# A nanobody against the SMc04008-like domain: charges and nonpolar patches

This site on the SMc04008-like domain-containing protein from Sphingomonadales poses a mixed chemical problem. Acidic and basic side chains share its helices and loops with methionine, leucine and valine, so a binder has to cover nonpolar surface while compensating the charged groups it takes away from water. Here the binder is a nanobody (VHH). Every structure described, and every gain, loss or lack of change in binding, is a computational estimate rather than a measurement.

Target sequence: MPTLDTLDDAVAAKAFRRLVRHLRHRSDAQNVDLMGLAGFCRNCLGDWVAEAGGLSKEEGREIVYGMPYAEWKARHQVEATPDQLERMEESVKRNHVEALLDDALDDSFPASDPPSMTDPGR

Starting nanobody: QWQLVESGGGLVQAGGSLRLSCTASGFTISSYDMGWYRQTAGNEREWVAWITSGGRTGYADSVKGRFTISRDNAKNTVYLQMNSLKPEDTAVYYCAAWAEVPDHPDDLIYWGQGTPVTVSS

Predicted complex (target, then binder):
Amino acid sequence: MPTLDTLDDAVAAKAFRRLVRHLRHRSDAQNVDLMGLAGFCRNCLGDWVAEAGGLSKEEGREIVYGMPYAEWKARHQVEATPDQLERMEESVKRNHVEALLDDALDDSFPASDPPSMTDPGR
Amino acid sequence: QWQLVESGGGLVQAGGSLRLSCTASGFTISSYDMGWYRQTAGNEREWVAWITSGGRTGYADSVKGRFTISRDNAKNTVYLQMNSLKPEDTAVYYCAAWAEVPDHPDDLIYWGQGTPVTVSS
């Protein structure tokens, strides 16, 4: 039985592409909604692609959106409501706490790249 | 405080040209994506053009080939060159800046006050 860590890379890649294509169909779900619910958004996925591939932030985001991020903003971003912002802010606080815990655990071992924190898309 | 001030609007005959300017104060546009929107009475603002901090551009289909967005970071100014104007281009034109905020999933949008453009037939 494969675990997440032993899952074949090709299987993981197919599942990731399906996730991205699904999110492209759900432009009604604003990034503020995704962040508020789950602590990540499309920009997070783009930034993770960029980090993994040695790409710029703009390039990673364009891969996820299927268009330049500036165009996606122009076409699809709707101004957030106060309730959406409140949920998002609570979620960002939770992400920050988790990042501090991860840094504390990493400091207990020989160096790995600390995440350069404050990735707002996480 | 951050301000965007548009200028260059006015009355022009169909087929004519106008150049809109948007000058920023309180911040430097060089790191920000910028854009132009327009609005007619009773309707939502519609996107016209965007330009990234790196100079890539995009246009709404209705203006593609007729309008050109550009930036002059030394003058802290964004331009919209509007050629071959049509009566349906009549609107109030707004400059916008998208500011990335750490830990926020959306860019904040800063709006100008708008400059009216009237294209007569």
């Amino acid at each position: 039985m494969p675990t997440l860590d032993t899952l074949d890379d090709a299987v993981a890649a197919k599942a990731f592409r399906r996730l991205v294509r699904h999110l492209r169909h759900r432009s009604d779900a604003q990034n503020v909604d995704l962040m508020g619910l789950a602590g990540f958004c499309r920009n997070c996925l783009g930034d993770w692609v960029a980090e993994a591939g040695g790409l710029s932030k703009e390039e990673g985001r364009e891969i996820v959106y299927g268009m330049p991020y500036a165009e996606w903003k122009a076409r699809h971003q709707v101004e957030a409501t106060p309730d959406q912002l409140e949920r998002m802010e609570e979620s960002v606080k939770r992400n920050h706490v988790e990042a501090l815990l991860d840094d504390a655990l990493d400091d207990s071992f020989p160096a790995s790249d600390p995440p350069s924190m404050t990735d707002p898309g996480r | 405080q951050w301000q965007l001030v548009e200028s260059g609007g006015g009355l022009v005959q169909a087929g004519g040209s106008l150049r809109l300017s948007c000058t920023a104060s309180g911040f430097t546009i060089s790191s920000y994506d910028m854009g132009w929107y327009r609005q007619t009475a009773g309707n939502e603002r519609e996107w016209v053009a965007w330009i990234t901090s790196g100079g890539r551009t995009g246009y709404a289909d209705s203006v593609k080939g007729r309008f050109t967005i550009s930036r002059d970071n030394a003058k802290n100014t964004v331009y919209l060159q509007m050629n071959s104007l049509k009566p349906e281009d009549t609107a109030v034109y707004y400059c916008a800046a998208w500011a990335e905020v750490p830990d926020h999933p959306d860019d904040l949008i800063y709006w100008g006050q708008g400059t009216p453009v009237t294209v007569s037939s």

Numbering is sequential along each chain and follows no antibody scheme. Replacements are always in the binder, and each candidate is built from and compared with the current lead, initially the starting nanobody.

## CDR2 and the middle of CDR3

Introduce Thr52 to Gln, Arg56 to Glu and Pro102 to Ala, and what you get is a decline in predicted binding. In the current lead, Arg56 forms salt bridges with target Glu58 and Glu62 and rests against Pro68, Thr52 grazes target Ala70, and Pro102 has no steady partner. The candidate has no reliable pose. Repulsion between the new glutamate and the target's acids is plausible, but the three effects cannot be separated.

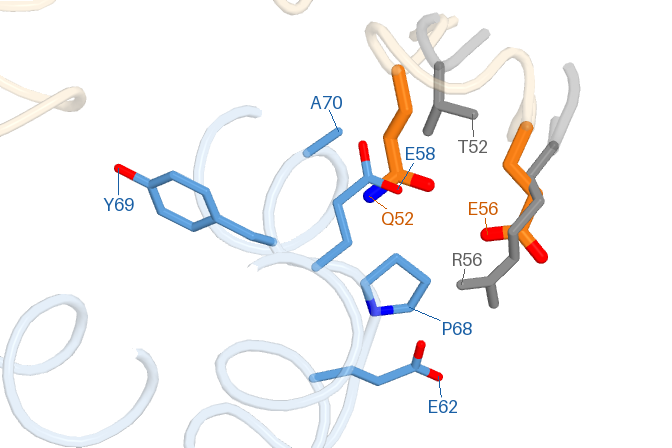
Arg56 to Glu and Thr52 to Gln, with old side chains in gray, new ones in orange, and target Glu58, Glu62, Pro68 and Ala70 in blue. Here and below, any dashes link polar atoms that lie close in one sampled model; the text goes by what most predictions agree on, which may be fewer bonds.

Per the model, Asp103 to Tyr probably lowers affinity for the target. The aspartate lies against target Val92 and Pro120, while the tyrosine candidate cannot be placed with confidence. A bulky ring may fit this part of the loop poorly.

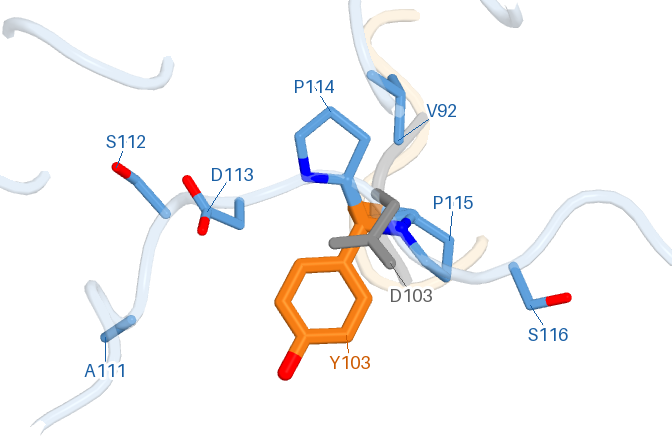
Asp103 to Tyr, with target Val92, Asp113, Pro114 and Pro115.

For this binder, Asp103 to Ile is predicted to hinder binding severely. Target Val92 and Pro120 look like natural partners for a nonpolar side chain, yet again no dependable pose emerges. Together with the tyrosine result, this suggests that aspartate's charge or compact polar shape matters more than those neighbors imply.

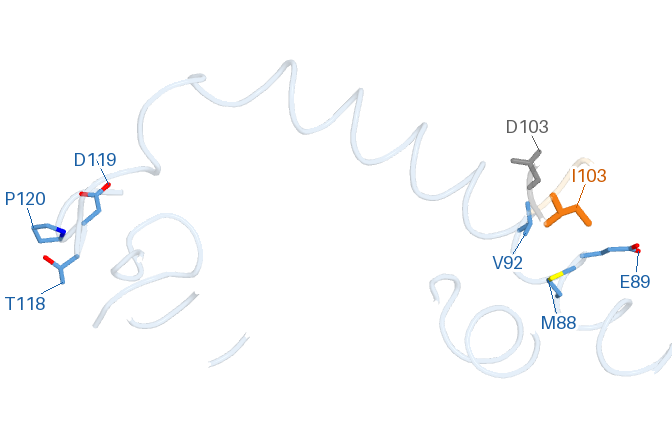
Asp103 to Ile, with target Met88, Glu89, Val92 and Pro120.

## Around target Lys73

After Tyr32 to Asp, Pro102 to Asn and Asp107 to Asn, modelled binding moves upward, and this candidate becomes the current lead. Asp107 had a salt bridge with target Lys73 and a backbone hydrogen bond with Gln77. In a shifted pose, Asn107 lies against target Val32 and Ala80, hydrogen-bonds to Gln77 and pairs backbone to backbone with Ala80. A neutral amide may suit these uncharged surroundings, although the credit belongs to the whole set.

Binder position 32 has no steady contact before or after, and Asn102 only brushes target Glu89. Elsewhere, binder Ile109 gains contact with target Glu79, while binder Glu100 loses its salt bridge to target Lys57.

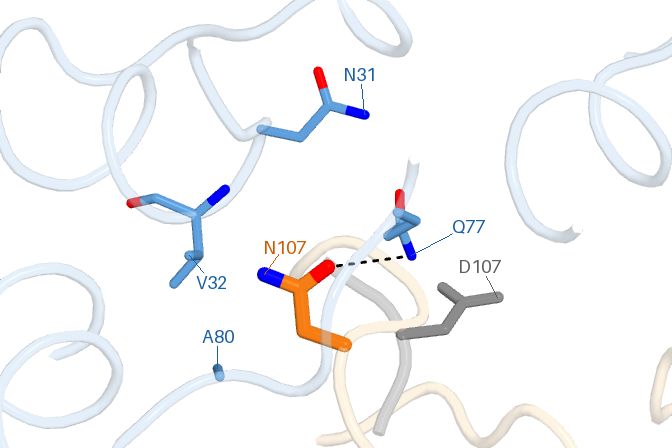
Asp107 to Asn, with the old binder laid onto the new pose beside target Asn31, Val32, Gln77 and Ala80.

Introduce Asp33 to Asn, and the result is a steep decline in predicted binding. This CDR1 aspartate sits against target Lys73 and forms a salt bridge with it. Asparagine keeps nearly the same shape without the charge, so the lost ion pair is the likely cause, though there is no trustworthy pose to inspect.

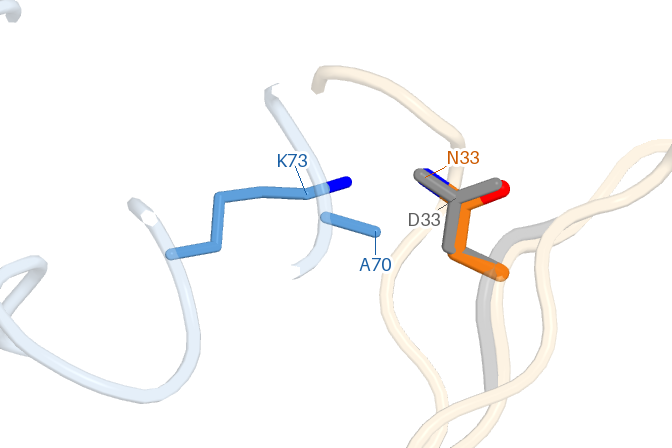
Asp33 to Asn, with the variant laid onto the earlier design's pose beside target Ala70 and Lys73.

## CDR3 and the target's methionines

The model suggests that His104 to Pro lowers affinity. Histidine only skims target Met88, whereas proline settles against it, so that contact does not explain the loss. Proline restricts the backbone and removes its amide hydrogen, either of which could be costly here.

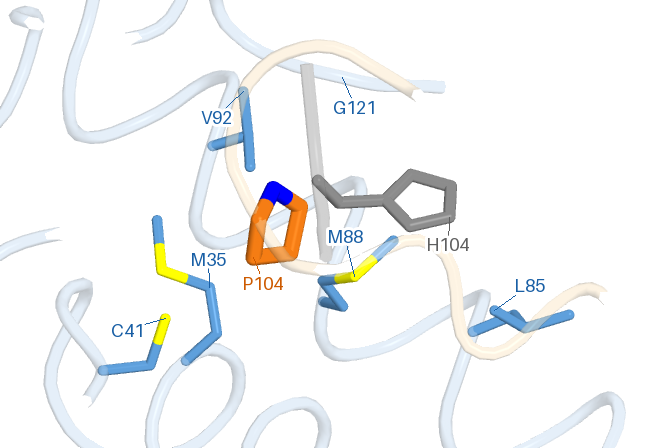
His104 to Pro, with target Met35, Cys41, Leu85 and Met88.

For this binder, Ala99 to Val with Pro105 to Val is expected to help binding, and both pass into the current lead. Pro105 touched target Asn31, Met35 and Cys41; Val105 meets the more uniformly nonpolar target group of Val32, Met35 and Met88. Binder Val101 gains contact with target Leu85, and binder Asp103 and His104 gain backbone hydrogen bonds with target Arg61 and Asn43, respectively. The loop may seat better without proline, but Val99, despite having no steady target contact, could also shape it.

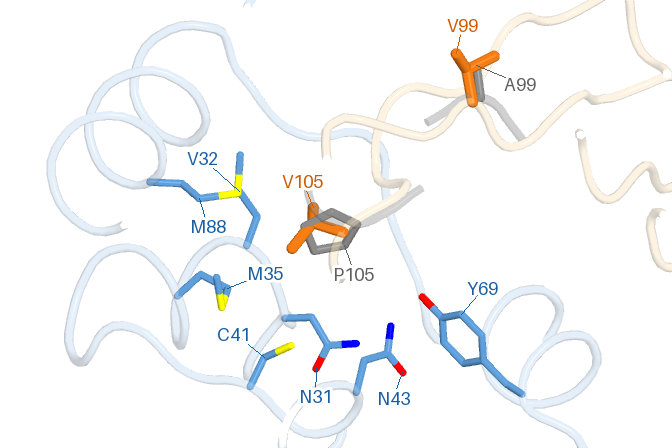
Pro105 to Val and Ala99 to Val, with target Val32, Met35, Asn43 and Met88.

## Across the CDR2 and CDR3 surfaces

With Arg56 to Lys, Asn102 to Phe and Ile109 to Phe, computed binding moves sharply downward. Lysine keeps the salt bridge to target Glu58 but loses Glu62 and Pro68, perhaps because it lacks arginine's broad charged group. Phe102 covers target Met35, Met88 and Val92, and Phe109 adds target Gln77 to the existing contacts with Val78 and Glu79. Meanwhile, binder Asp103 loses its bond with target Arg61. Added packing evidently does not guarantee a better design.

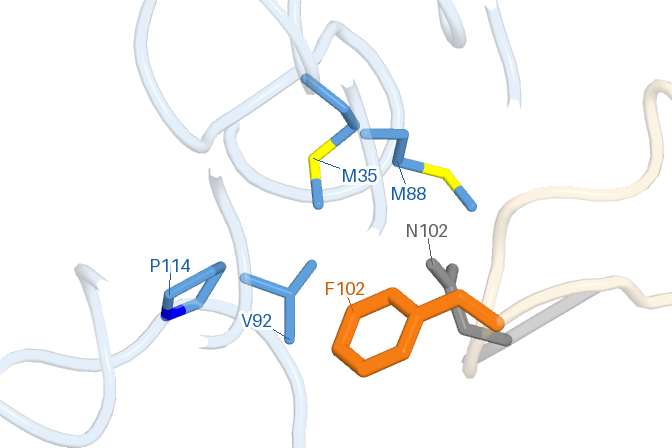
Asn102 to Phe, with target Met35, Met88, Val92 and Pro114.

Introduce Trp50 to Phe, Asn102 to Asp and Asn107 to Pro, and you get weaker predicted binding. The smaller ring at 50 keeps target Ala70 and Glu71 but loses Pro68, and Asp102 finds no steady partner. Pro107 touches target Lys73 and makes a backbone hydrogen bond with Gln77, giving up asparagine's bonds to target Gln30, Val78 and Ala80. Proline's inability to donate hydrogen bonds may contribute.

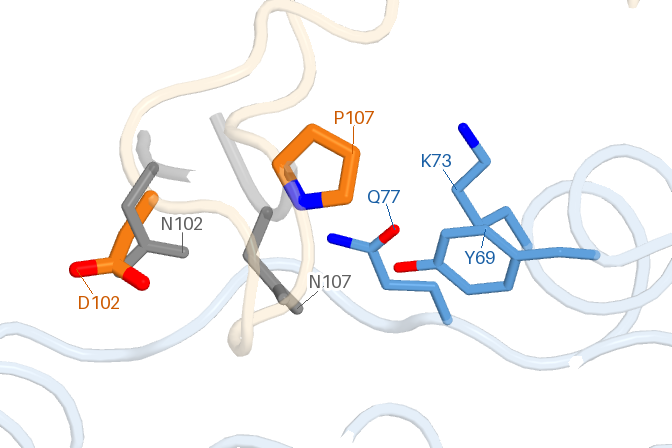
Asn107 to Pro and Asn102 to Asp, with the old binder laid onto the new pose beside target Tyr69, Lys73 and Gln77.

Per the model, combining Trp98 to Phe, Val101 to Ala and Asp103 to Lys probably lowers affinity. Phe98 retains target Lys73 but loses Ala74, and Ala101 hardly reaches target Leu85 and Met88, which valine covered. Lys103 trades a backbone hydrogen bond with target Arg61 for glancing contact with Lys57, Arg61 and Gly121. Thinner packing and like-charge repulsion are both plausible costs.

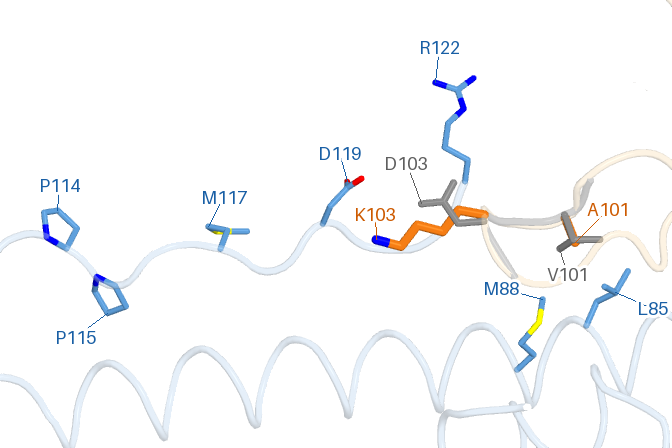
Asp103 to Lys and Val101 to Ala, with target Leu85, Met88, Met117 and Asp119.

Pairing Trp50 to Met with Arg56 to Asn is predicted to hinder binding greatly. Tryptophan spans target Pro68, Ala70 and Glu71, whereas methionine meets Ala70 and Ala74. Asn56 makes no lasting contact, so both of arginine's salt bridges disappear. CDR2 gives up a broad ring and a positive charge at once, which may explain the size of the drop.

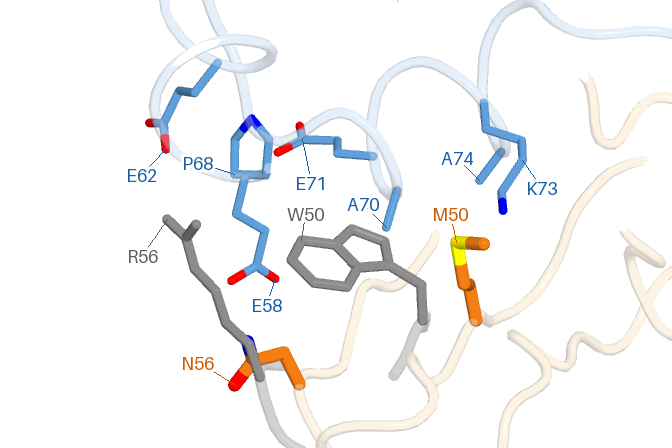
Trp50 to Met and Arg56 to Asn, with target Glu58, Glu62, Pro68, Ala70 and Ala74.

After Arg56 to Asn, Val101 to Trp and Asn102 to Ile, modelled binding moves downward. This time Asn56 hydrogen-bonds to target Glu58, probably a poor substitute for the salt bridges. Trp101 meets the same target Leu85 and Met88 as valine, and Ile102 leans on target Glu89 and Val92. Nearby, binder Asp103 and His104 lose their hydrogen bonds with target Arg61 and Asp47, suggesting that the added bulk disturbs the loop.

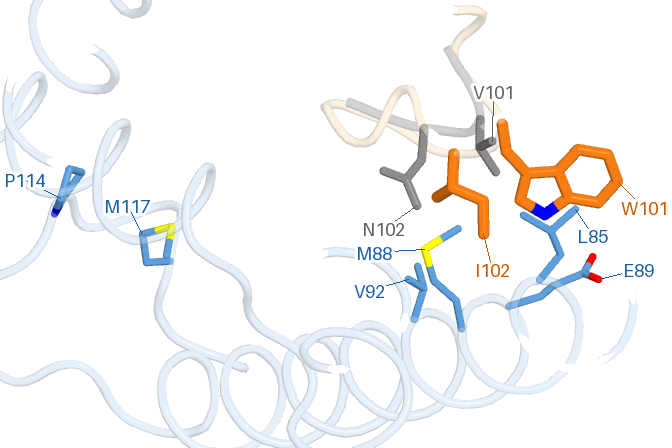
Val101 to Trp and Asn102 to Ile, with target Leu85, Met88, Glu89 and Val92.

Introduce Arg56 to Thr, His104 to Pro and Val105 to Pro, and what you get is a large decline in predicted binding. With no reliable pose, only the old contacts offer clues. Threonine cannot reproduce arginine's salt bridges, and consecutive prolines may disrupt both the nonpolar fit of Val105 and the hydrogen bonds from His104 to target Asn43 and Asp47.

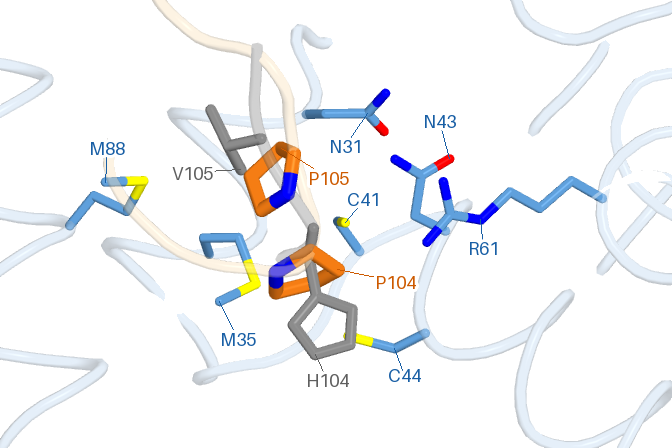
Val105 to Pro and His104 to Pro, with target Met35, Asn43, Cys44 and Met88.

## CDR3 along the target from Gln77 to Val92

Per the model, Leu108 to Thr probably leaves affinity about the same, and it is not carried forward. Threonine keeps only a trace of leucine's contact with target Leu85. Among other small changes, binder Trp111 gains a hydrogen bond to target Glu79, so gains and losses may cancel.

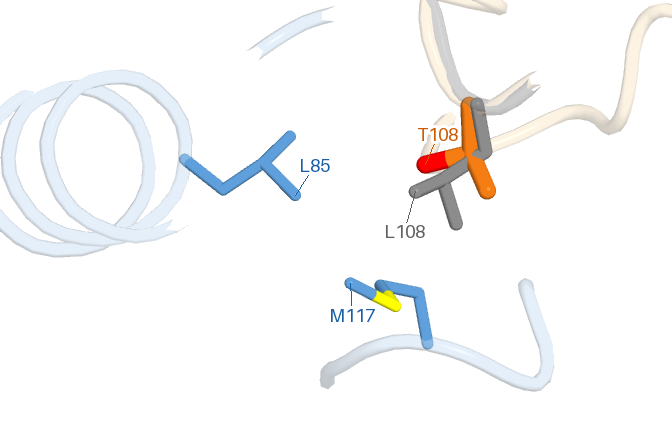
Leu108 to Thr, with target Leu85 and Met117.

On its own, Asn102 to Phe is expected to hinder binding. Asparagine grazes target Met88 and Val92, while the ring presses against Met88 and Glu89. However, binder Asn107, Leu108 and Ile109 lose contacts with target Gln30, Leu85 and Val78, respectively. Accommodating the ring seems to carry a price farther along the loop.

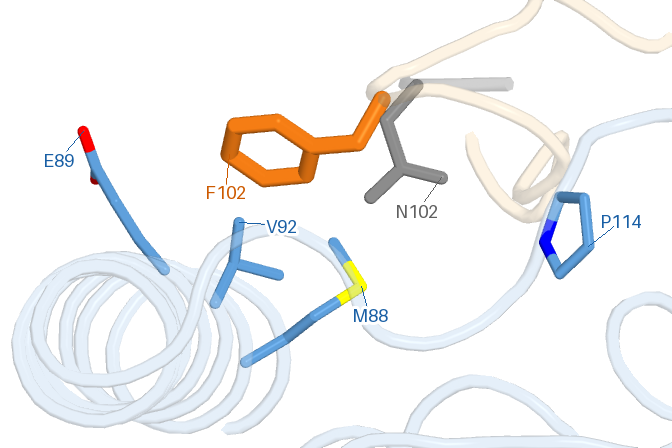
Asn102 to Phe, with target Met88, Glu89, Val92 and Pro114.

After Ile109 to Thr, computed binding moves upward, making this the current lead. Isoleucine lay against target Val78 and Glu79, whereas threonine just brushes Glu79. Binder His104 gains packing with target Asp47, and binder Asn107 gains a hydrogen bond to the backbone of target Ala80, though other contacts lapse, including binder Val105 with target Val32. A smaller polar residue may sit more comfortably beside the glutamate, but the contacts give no clear explanation.

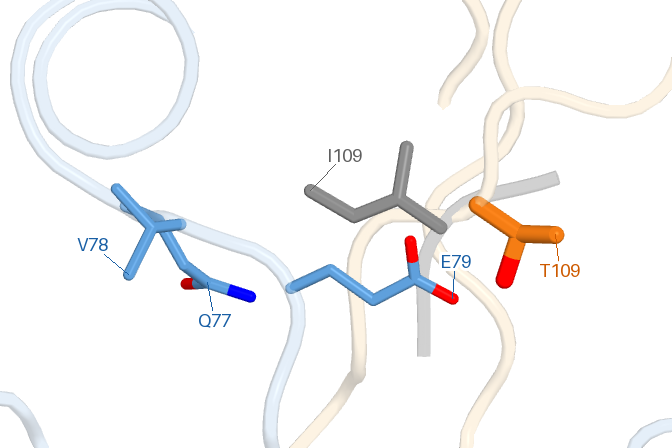
Ile109 to Thr, with target Gln77, Val78 and Glu79.

Introduce Asp103 to Lys and Asp106 to Leu, and predicted binding declines. Asp106 hydrogen-bonds to target Tyr69, forms a salt bridge with Lys73 and makes a backbone hydrogen bond with Gln77. In a shifted pose, leucine instead meets target Asn31, Val32 and Met88. Lys103 loses even the aspartate's light contacts, and binder Val101 leaves target Leu85 and Met88. The new packing apparently fails to repay these losses.

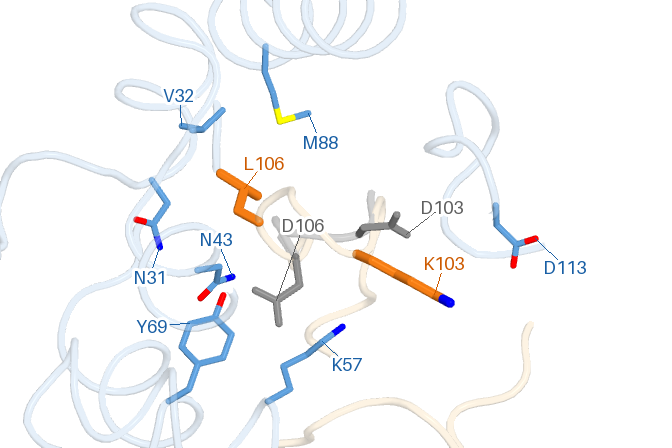
Asp106 to Leu and Asp103 to Lys, with target Asn31, Val32, Lys57, Tyr69 and Met88.

According to the model, Asp106 to Ser probably lowers affinity. Serine preserves the backbone hydrogen bond with target Gln77 but loses the links to Tyr69 and Lys73. This single replacement suggests that the carboxylate itself matters and that a short hydroxyl group cannot stand in for it.

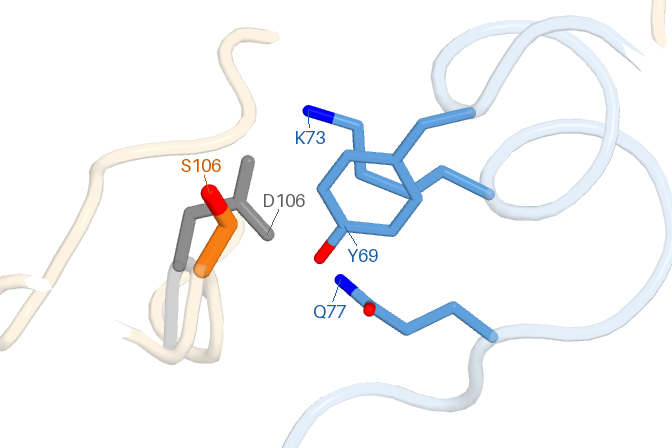
Asp106 to Ser, with target Tyr69, Lys73 and Gln77.

## The whole interface

The best design overall carries Tyr32 to Asp, Ala99 to Val, Pro102 to Asn, Pro105 to Val, Asp107 to Asn and Ile109 to Thr. It is predicted to bind far better than the starting nanobody, with a confidently modelled interface.

Final nanobody: QWQLVESGGGLVQAGGSLRLSCTASGFTISSDDMGWYRQTAGNEREWVAWITSGGRTGYADSVKGRFTISRDNAKNTVYLQMNSLKPEDTAVYYCAAWVEVNDHVDNLTYWGQGTPVTVSS

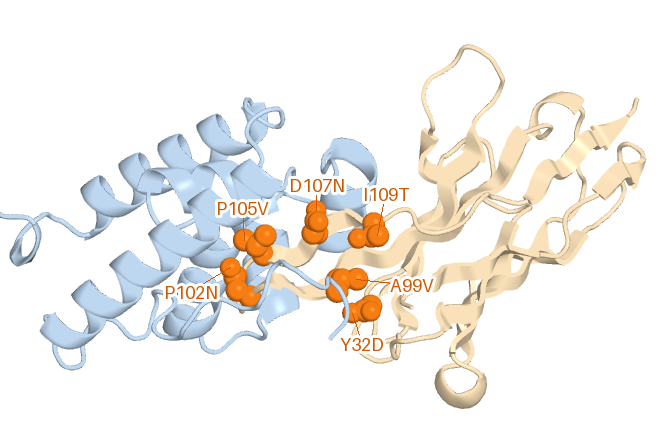
The final complex, with the target in pale blue, the binder in pale orange and side chains that differ from the start as orange spheres.

The predictions favor a binder that matches this target's charges locally. The clearest evidence is for aspartates at binder positions 33 and 106, both paired with target Lys73. Binder Arg56 suits target Glu58 and Glu62, although it is only ever replaced alongside other residues. Broad rings at binder Trp50 and Trp98, joined by the untested framework Trp47, cover the target between Pro68 and Arg75.

Within CDR3, the predictions favor modest nonpolar side chains, with Val101 and Val105 against target Met35, Leu85 and Met88. They also favor hydrogen-bonding residues, with His104 facing target Asn43 and Asp47, and Asn107 facing target Ala80. Support for the valines and Asn107 comes from combined replacements, whereas the small polar Thr109 is favored on its own. The changes to avoid are removing the charges that face target Lys73, exchanging binder Asp103 for a bulky hydrophobic residue, and placing phenylalanine at binder position 102 or proline at 104.